# Side-chain changes in a minibinder against a DUF2442 protein

The target is the DUF2442 domain-containing protein of *Pseudomonas viridiflava*.

Target sequence: MDSITEQDIAKAEGRMNERLKTGPYAVEAHYDRRVSRIIIVLNSGVELAIPPGSVEGLSDVRPDQLDNIEVSPSGLGLHFPELDADLYVPALLEGVLGSHSWMARQLGTKGGA

Starting binder sequence: QSEKRFLLDIVVDIIVDQGGGNAFEARRRLRRYVEETGESKSVSEIRADLLELAAALVEERRQ

Predicted starting complex, target first:
Amino acid sequence: MDSITEQDIAKAEGRMNERLKTGPYAVEAHYDRRVSRIIIVLNSGVELAIPPGSVEGLSDVRPDQLDNIEVSPSGLGLHFPELDADLYVPALLEGVLGSHSWMARQLGTKGGA
Amino acid sequence: QSEKRFLLDIVVDIIVDQGGGNAFEARRRLRRYVEETGESKSVSEIRADLLELAAALVEERRQ
Repeated sequence: MDSITEQDIAKAEGRMNERLKTGPYAVEAHYDRRVSRIIIVLNSGVELAIPPGSVEGLSDVRPDQLDNIEVSPSGLGLHFPELDADLYVPALLEGVLGSHSWMARQLGTKGGA
Repeated sequence: QSEKRFLLDIVVDIIVDQGGGNAFEARRRLRRYVEETGESKSVSEIRADLLELAAALVEERRQ
């Protein structure tokens, strides 16, 4: 059964088109060893600074594995070739750094919501 | 390849919109598929395959 329709695709294309007009999307990304942060530069000039240890899939890696970061053509995807790992910029902008269970563990409180 | 990678992020947007769970893992799975099929499939063929994978990923998460 098709759970994804042509209407779903058209809506997604619309959302993408609006993002490409005004953003936000990444234009550059790199690992800054001086502060131990992944730096993502948005089209506005805003920089996100993400600690790798907070990100599911990046929490136990060597700095040299973070040196190469590929920014996708849309500016919404990031890829770390040496880790076979991906990030998605809209999720980062919402403060989502992994699965719901990952985020719950990062909060460290009972009854992770 | 650039067109296929652009399409990839449209499909990730669909997965996220439909509550398909971890966007990072979804993107990784779709990206690997695009890399593995490389130049062997047209953009139209990749589109169909990615949408089928997306449907599976959304279904997997909702269970």

None of these binders has been made or assayed; all structures and binding effects are predictions.

## The first helix and the start of the second

The first step changes binder Asp9 to Val, Val12 to Phe, Asp13 to Gly and Ala55 to Leu, and ranks far lower than the start. Asp9 originally hydrogen-bonds to target Ser72 and Ser74, while Asp13 forms salt bridges with target Arg15 and Arg19. Neither replacement side chain can do this, a plausible cause, although the variant cannot be placed reliably on the target.

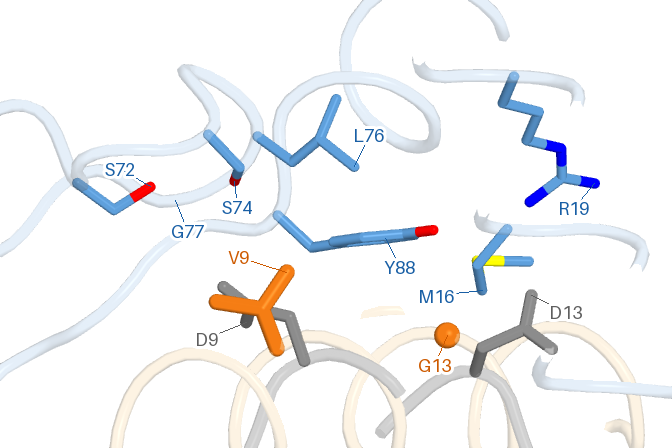
Binder Asp9 to Val and Asp13 to Gly, with old side chains gray, new ones orange and target residues, including Arg19, Ser72 and Ser74, blue. These views use one predicted model apiece and draw its polar contacts as dashes; the text goes by what most predictions agree on, which may be fewer bonds.

Changing Ile10 to Val, Ile14 to Val, Phe24 to Gly and Arg27 to Ala in the starting binder is predicted to impair binding. Both valines stay in contact. Glycine, however, vacates the largely hydrophobic patch around target Val55, Leu87, Tyr88 and Leu97, and alanine gives up the salt bridge to target Asp86. These losses probably dominate.

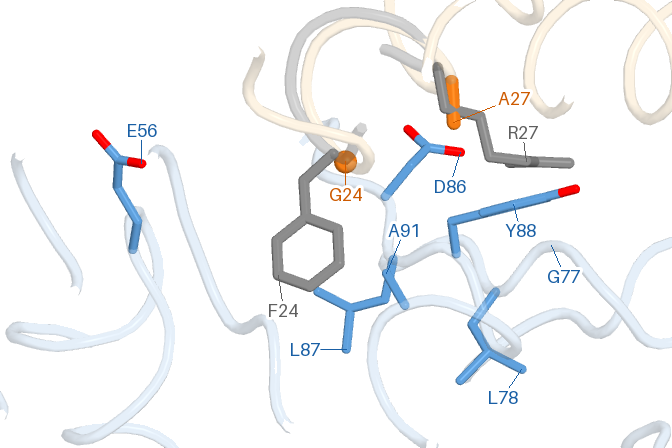
Binder Phe24 to Gly and Arg27 to Ala, beside target Asp86, Leu87 and Tyr88.

With Asp9 to Glu, Phe24 to Gly, Arg27 to His and Leu51 to Arg, the binder scores far below the start. Glu9 keeps both serine hydrogen bonds, but the hydrophobic patch is again vacated, and His27 offers target Asp86 a hydrogen bond in place of a charge pair. Binder Arg51 pairs with target Glu6 as binder Arg47 lets go of it.

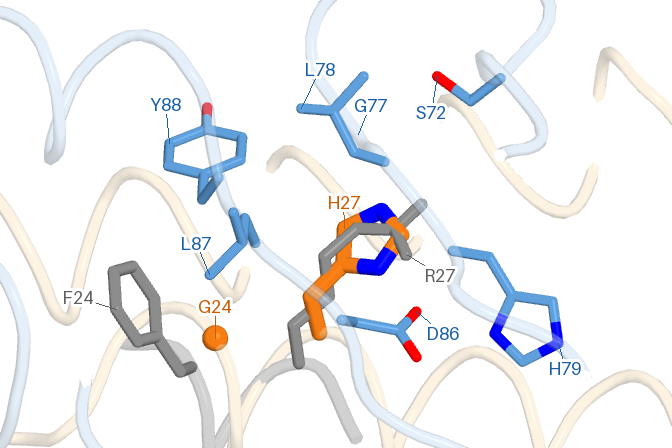
Binder Phe24 to Gly and Arg27 to His, near target Gly77, Asp86 and Tyr88.

The next step combines binder Phe6 to Met, Asp9 to Phe, Ile10 to Val and Phe24 to Gly, and its predicted effect is strongly negative. Phe9 trades the serine hydrogen bonds for contacts that include target Met16, Leu76 and Tyr88. A ring gained here apparently cannot make up for those bonds and the ring lost at position 24.

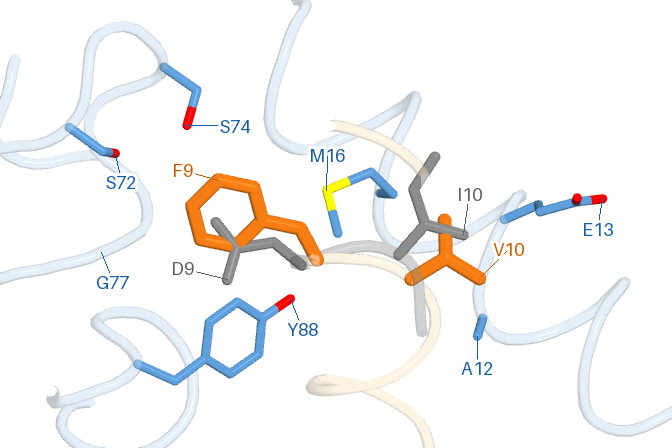
Binder Asp9 to Phe and Ile10 to Val, with target Met16, Ser72 and Tyr88.

A binder carrying Val12 to Phe, Ile14 to Val, Phe24 to Ala and Arg27 to Phe is inferior by the score. Both new rings lie against target Asp86 and Tyr88, and Ala24 makes a backbone hydrogen bond with that aspartate. Neither ring reaches target Val55, Leu92 or Leu97 as Phe24 does, suggesting that placement matters more than aromatic content.

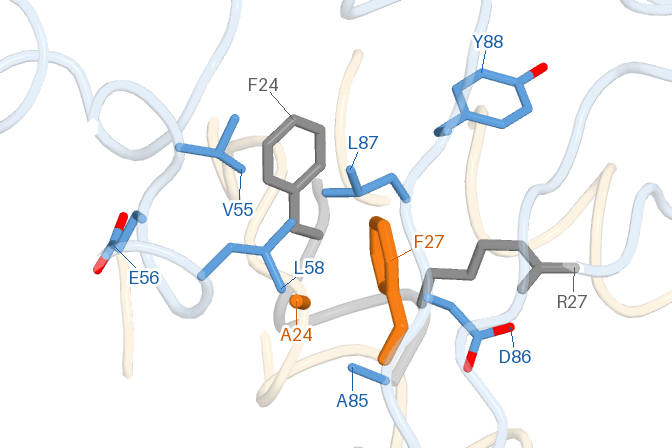
Binder Phe24 to Ala and Arg27 to Phe, with target Val55, Asp86 and Tyr88.

## The connecting loop and the hydrophobic patch

Changing binder Phe6 to Met and Gly21 to Asp is predicted to improve binding, and this design becomes the running best. Methionine preserves the ring's contacts with target Met16, Leu20, Pro73 and Ser74. Where glycine has no steady partner, Asp21 meets target Ser99 and hydrogen-bonds to target His100, including its backbone. This new loop anchor is the likelier source of the gain, though neither change is tried alone.

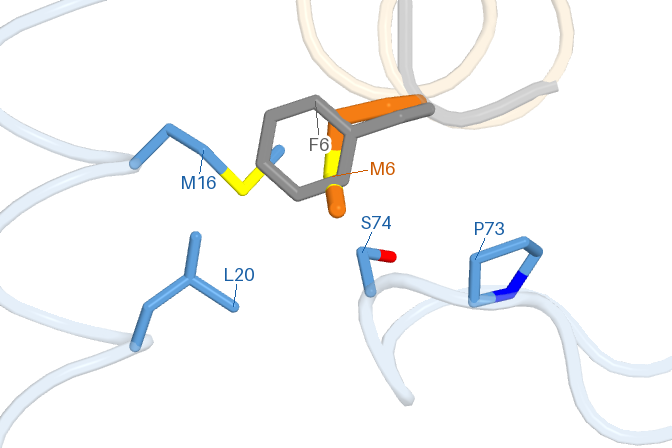
Binder Phe6 to Met, among target Met16, Leu20, Pro73 and Ser74.

On this background, binder Asp9 to Glu with Phe24 to Gln ranks lower. The longer Glu9 keeps its hydrogen bond to target Ser72 but loses the one to Ser74. Gln24 bonds to the backbone of target Tyr88 and Val96 while leaving much of the hydrophobic patch, so polar bonds seem a poor exchange for nonpolar burial.

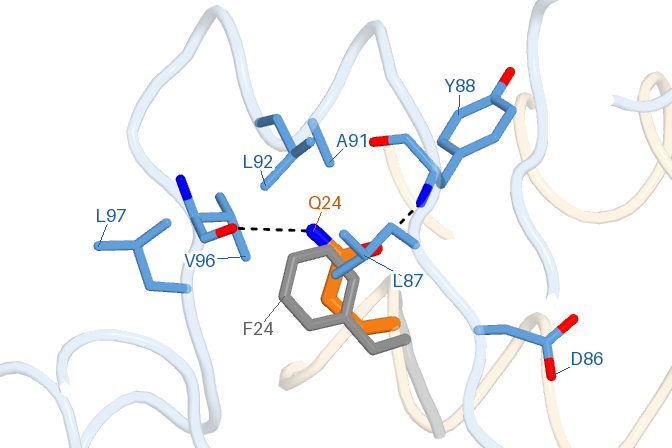
Binder Phe24 to Gln, near target Leu87, Tyr88 and Val96.

## The target's amino terminus and charged surfaces

The step comprising binder Arg5 to Tyr, Ile14 to Val, Gln18 to Lys and Leu51 to Arg scores above the running best, and all four changes are carried forward. Tyr5 still rests on target Pro73, and Val14 on target Ile4 and Ile9. Lys18 turns a hydrogen bond with target Asp8 into a salt bridge, while Arg51 leaves target Ile9 to engage Glu6 and the Ile4 backbone. Positive charge plausibly suits this acidic segment, although the individual contributions are unresolved.

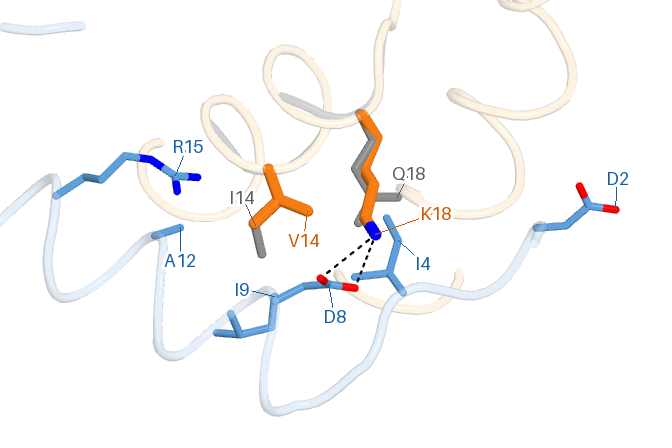
Binder Ile14 to Val and Gln18 to Lys, beside target Ile4, Asp8 and Ile9.

For binder Val12 to Met and Arg31 to Val, the predicted effect is negative. Met12 touches target Tyr88 as valine does. Val31, short and uncharged, forfeits a hydrogen bond to target His79 and salt bridges to target Asp84 and Asp86, which is the more evident cost.

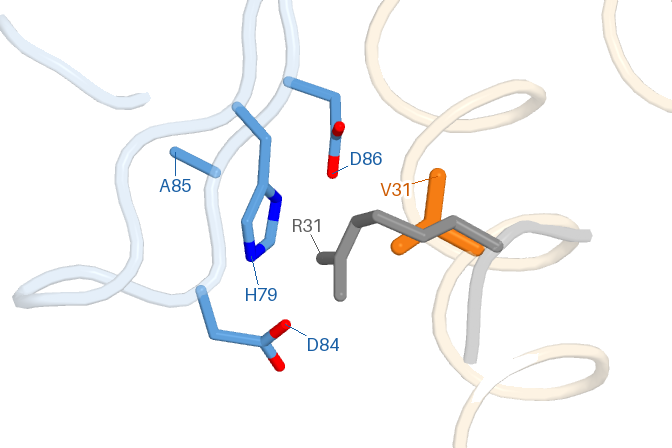
Binder Arg31 to Val, with target His79, Asp84 and Asp86.

Changing binder Asp13 to Glu, Asp21 to Arg, Arg47 to Lys and Ala55 to Val gives a design that scores below the running best. Glu13 adds bonds to target Arg19 and Tyr88, but Arg21 loses the hold on target Ser99 and His100, and Lys47 keeps the bridge to target Glu6 without that to target Glu13. The result is consistent with a useful loop anchor.

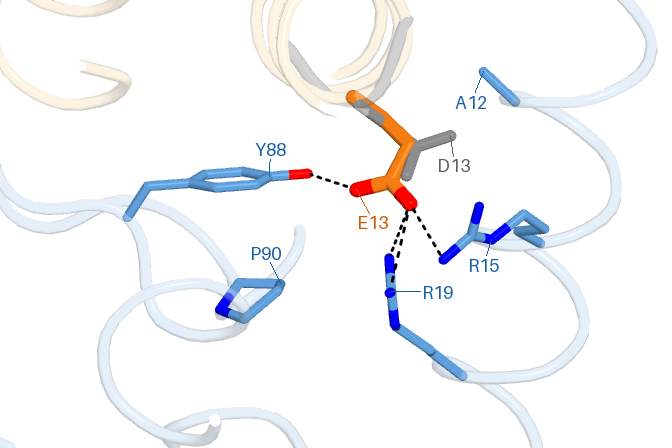
Binder Asp13 to Glu, near target Arg15, Arg19 and Tyr88.

Together, binder Asp13 to Leu, Phe24 to Tyr, Arg28 to Ala and Arg32 to Pro are predicted to impair binding. Tyr24 retains the ring's contacts and adds a hydrogen bond to the target Val96 backbone. The other changes remove salt bridges to target Arg15 and Asp84, and proline may distort the second helix, so the tyrosine need not be at fault.

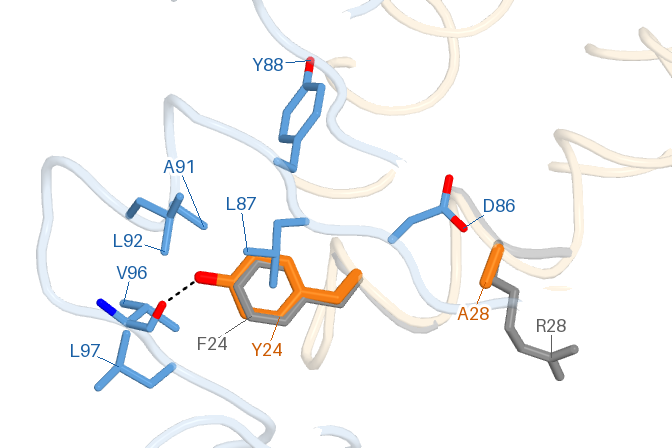
Binder Phe24 to Tyr and Arg28 to Ala, with target Asp86, Leu92 and Val96.

A binder with Val12 to Ala, Asp17 to Met, Asp21 to Thr and Arg27 to Pro ranks far lower. Met17 only grazes target Arg15, Thr21 lacks the bond to target His100, and Pro27 abandons target Gly77 and Asp86. Proline also has no amide hydrogen to donate within a helix, which may compound these losses.

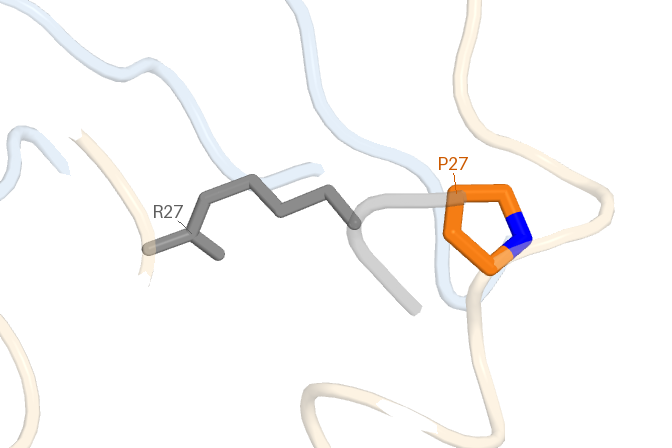
Binder Arg27 to Pro, with the old binder overlaid on the new pose and no target residue near enough to draw.

Binder Tyr5 to Phe with Arg51 to Asn is inferior by the score. Either ring contacts target Pro73. Asn51 touches target Ile9 but makes neither of arginine's bonds, and binder Arg47 also parts from target Glu6. Leaving that carboxylate without either arginine probably explains the decline.

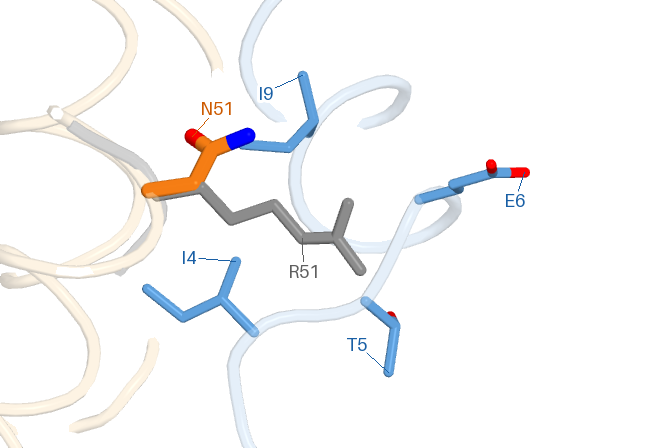
Binder Arg51 to Asn, beside target Ile4, Thr5, Glu6 and Ile9.

## The face of the first helix and the target's strands

The predicted effect of binder Met6 to Ser, Asp9 to Gly, Asp17 to Ser and Arg47 to Asn is strongly negative. Ser17 hydrogen-bonds to target Arg15, but Ser6 leaves target Pro73 and Ser74, Gly9 loses both serine bonds, and Asn47 gives up target Glu6, Ile9 and Glu13. Shortening these side chains appears to loosen several sites at once.

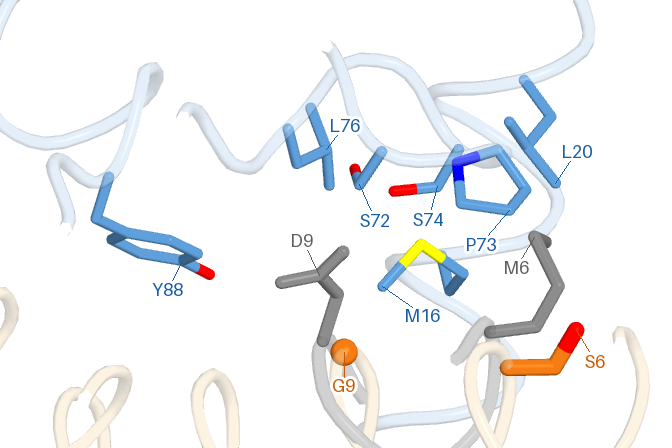
Binder Asp9 to Gly and Met6 to Ser, near target Ser72, Pro73 and Ser74.

With Met6 to Gln, Val14 to Thr, Arg27 to Tyr and Ala54 to Val, the binder scores far below the running best. Polar Gln6 and Thr14 largely lose the contacts of their nonpolar predecessors, and Tyr27 lies against target Asp86 without balancing its charge. Closer contact between Val54 and target Ile4 seems insufficient compensation.

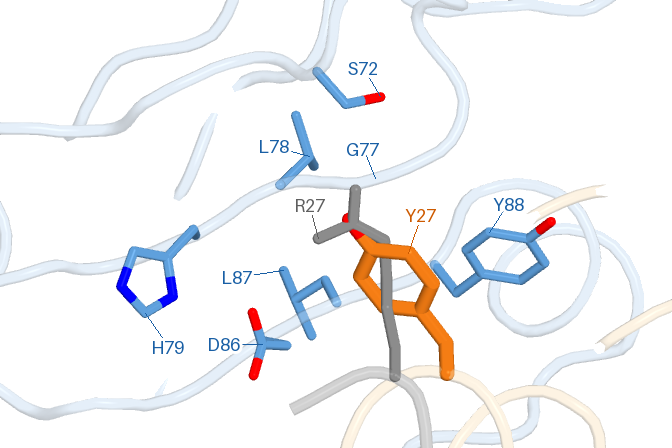
Binder Arg27 to Tyr, with target Gly77, Asp86 and Tyr88.

Binder Asp13 to Trp with Arg62 to Trp ranks about level with the running best, which is retained. Trp13 exchanges the salt bridge to target Arg15 for broad contact with target Arg15, Met16, Arg19 and Leu76, while position 62 goes from marginal contact to none that persists. The added surface may offset the lost charge pairs, which include binder Arg51 with target Glu6.

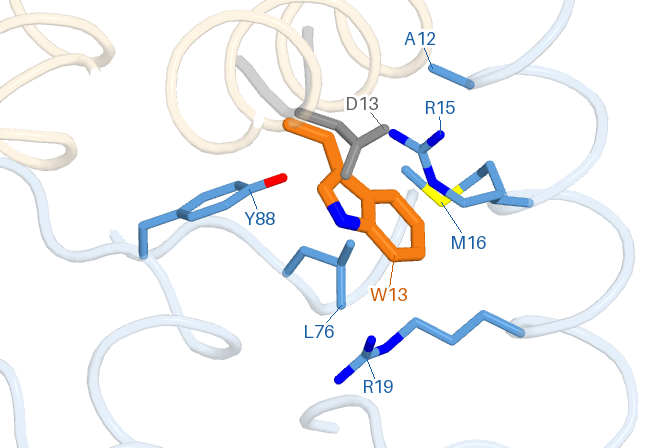
Binder Asp13 to Trp, among target Arg15, Met16, Arg19 and Leu76.

Changing binder Ile10 to Val and Arg27 to Lys is predicted to impair binding. Val10 still meets target Ala12, Glu13 and Met16, and Lys27 still bridges to target Asp86. The contacts do not explain this result.

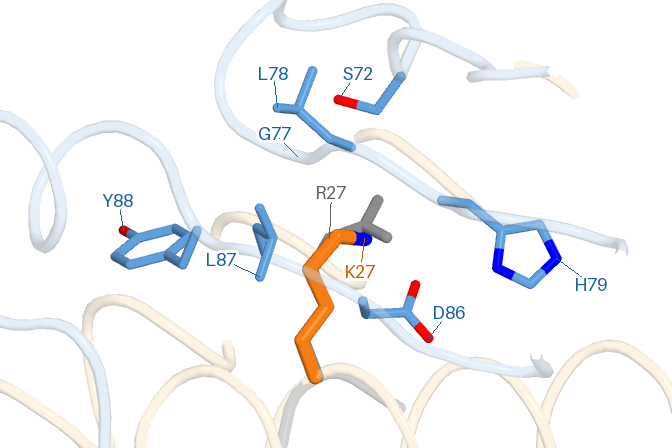
Binder Arg27 to Lys, beside target Gly77, His79 and Asp86.

The combination of binder Val12 to Tyr, Asp13 to Met, Arg51 to Asn and Glu59 to Arg is far inferior by the score. Tyr12 stays on target Tyr88, and Arg59 gains a bond to the target Asp2 backbone. However, Met13 cannot form a salt bridge with target Arg15, and Asn51 releases target Glu6 and the Ile4 backbone. The earlier Asn51 variant falls less, so the accompanying changes probably contribute.

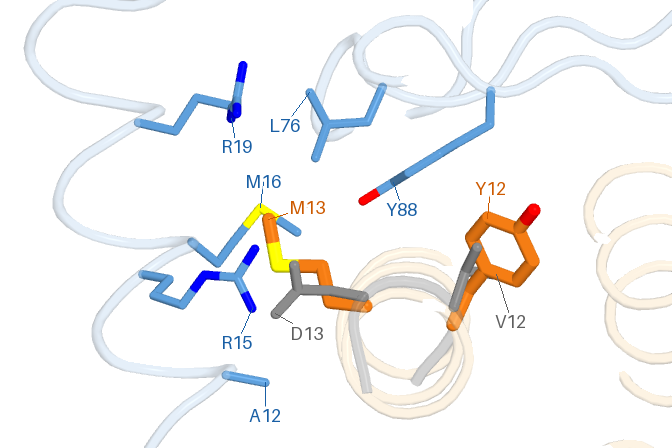
Binder Asp13 to Met and Val12 to Tyr, near target Arg15, Met16 and Tyr88.

A binder carrying Tyr5 to Phe, Asp17 to Ala, Arg27 to Met and Arg47 to Asn ranks far lower. Phe5 holds target Pro73, while Ala17 scarcely reaches target Arg15. Replacing the arginines removes their salt bridges to target Asp86, Glu6 and Glu13, presumably weakening two separate acidic sites together.

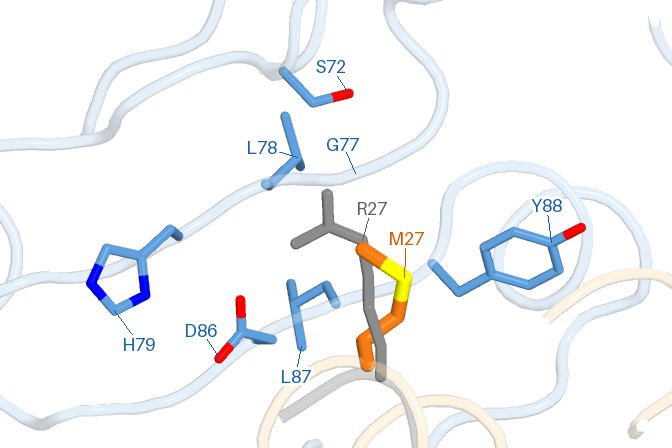
Binder Arg27 to Met, with target Gly77, Asp86 and Tyr88.

## The interface as a whole

The best design overall ranks higher than the start and has a confidently predicted interface. It carries Arg5 to Tyr, Phe6 to Met, Ile14 to Val, Gln18 to Lys, Gly21 to Asp and Leu51 to Arg.

Final binder sequence: QSEKYMLLDIVVDVIVDKGGDNAFEARRRLRRYVEETGESKSVSEIRADLRELAAALVEERRQ

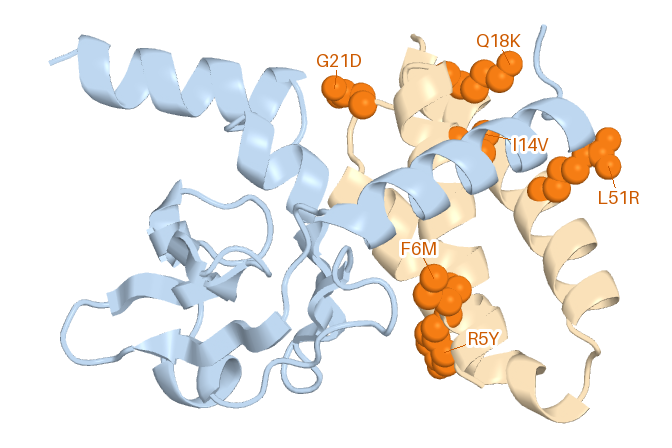
The final complex, with the target pale blue, the binder pale orange and side chains that differ from the start as orange spheres.

Because every step combines changes, preferences at single positions remain inferences. The predictions favor an aromatic ring at binder position 24, covering the patch around target Leu87, Tyr88 and Leu97, supported by nonpolar side chains at binder positions 6, 10 and 14. They favor positive charge at two sites: binder Arg27, Arg28, Arg31 and Arg32 facing target Asp84 and Asp86, and binder Lys18, Arg47 and Arg51 facing target Glu6, Asp8 and Glu13. Aspartate suits binder position 9, beside target Ser72 and Ser74, and binder position 21, beside target His100. Binder position 13 appears to accept tryptophan as well as aspartate.

The predictions argue against removing the ring at position 24, neutralizing the arginines that face acidic sites, putting polar residues at positions 6 and 14, reversing the charge at position 21, or placing proline in the second helix.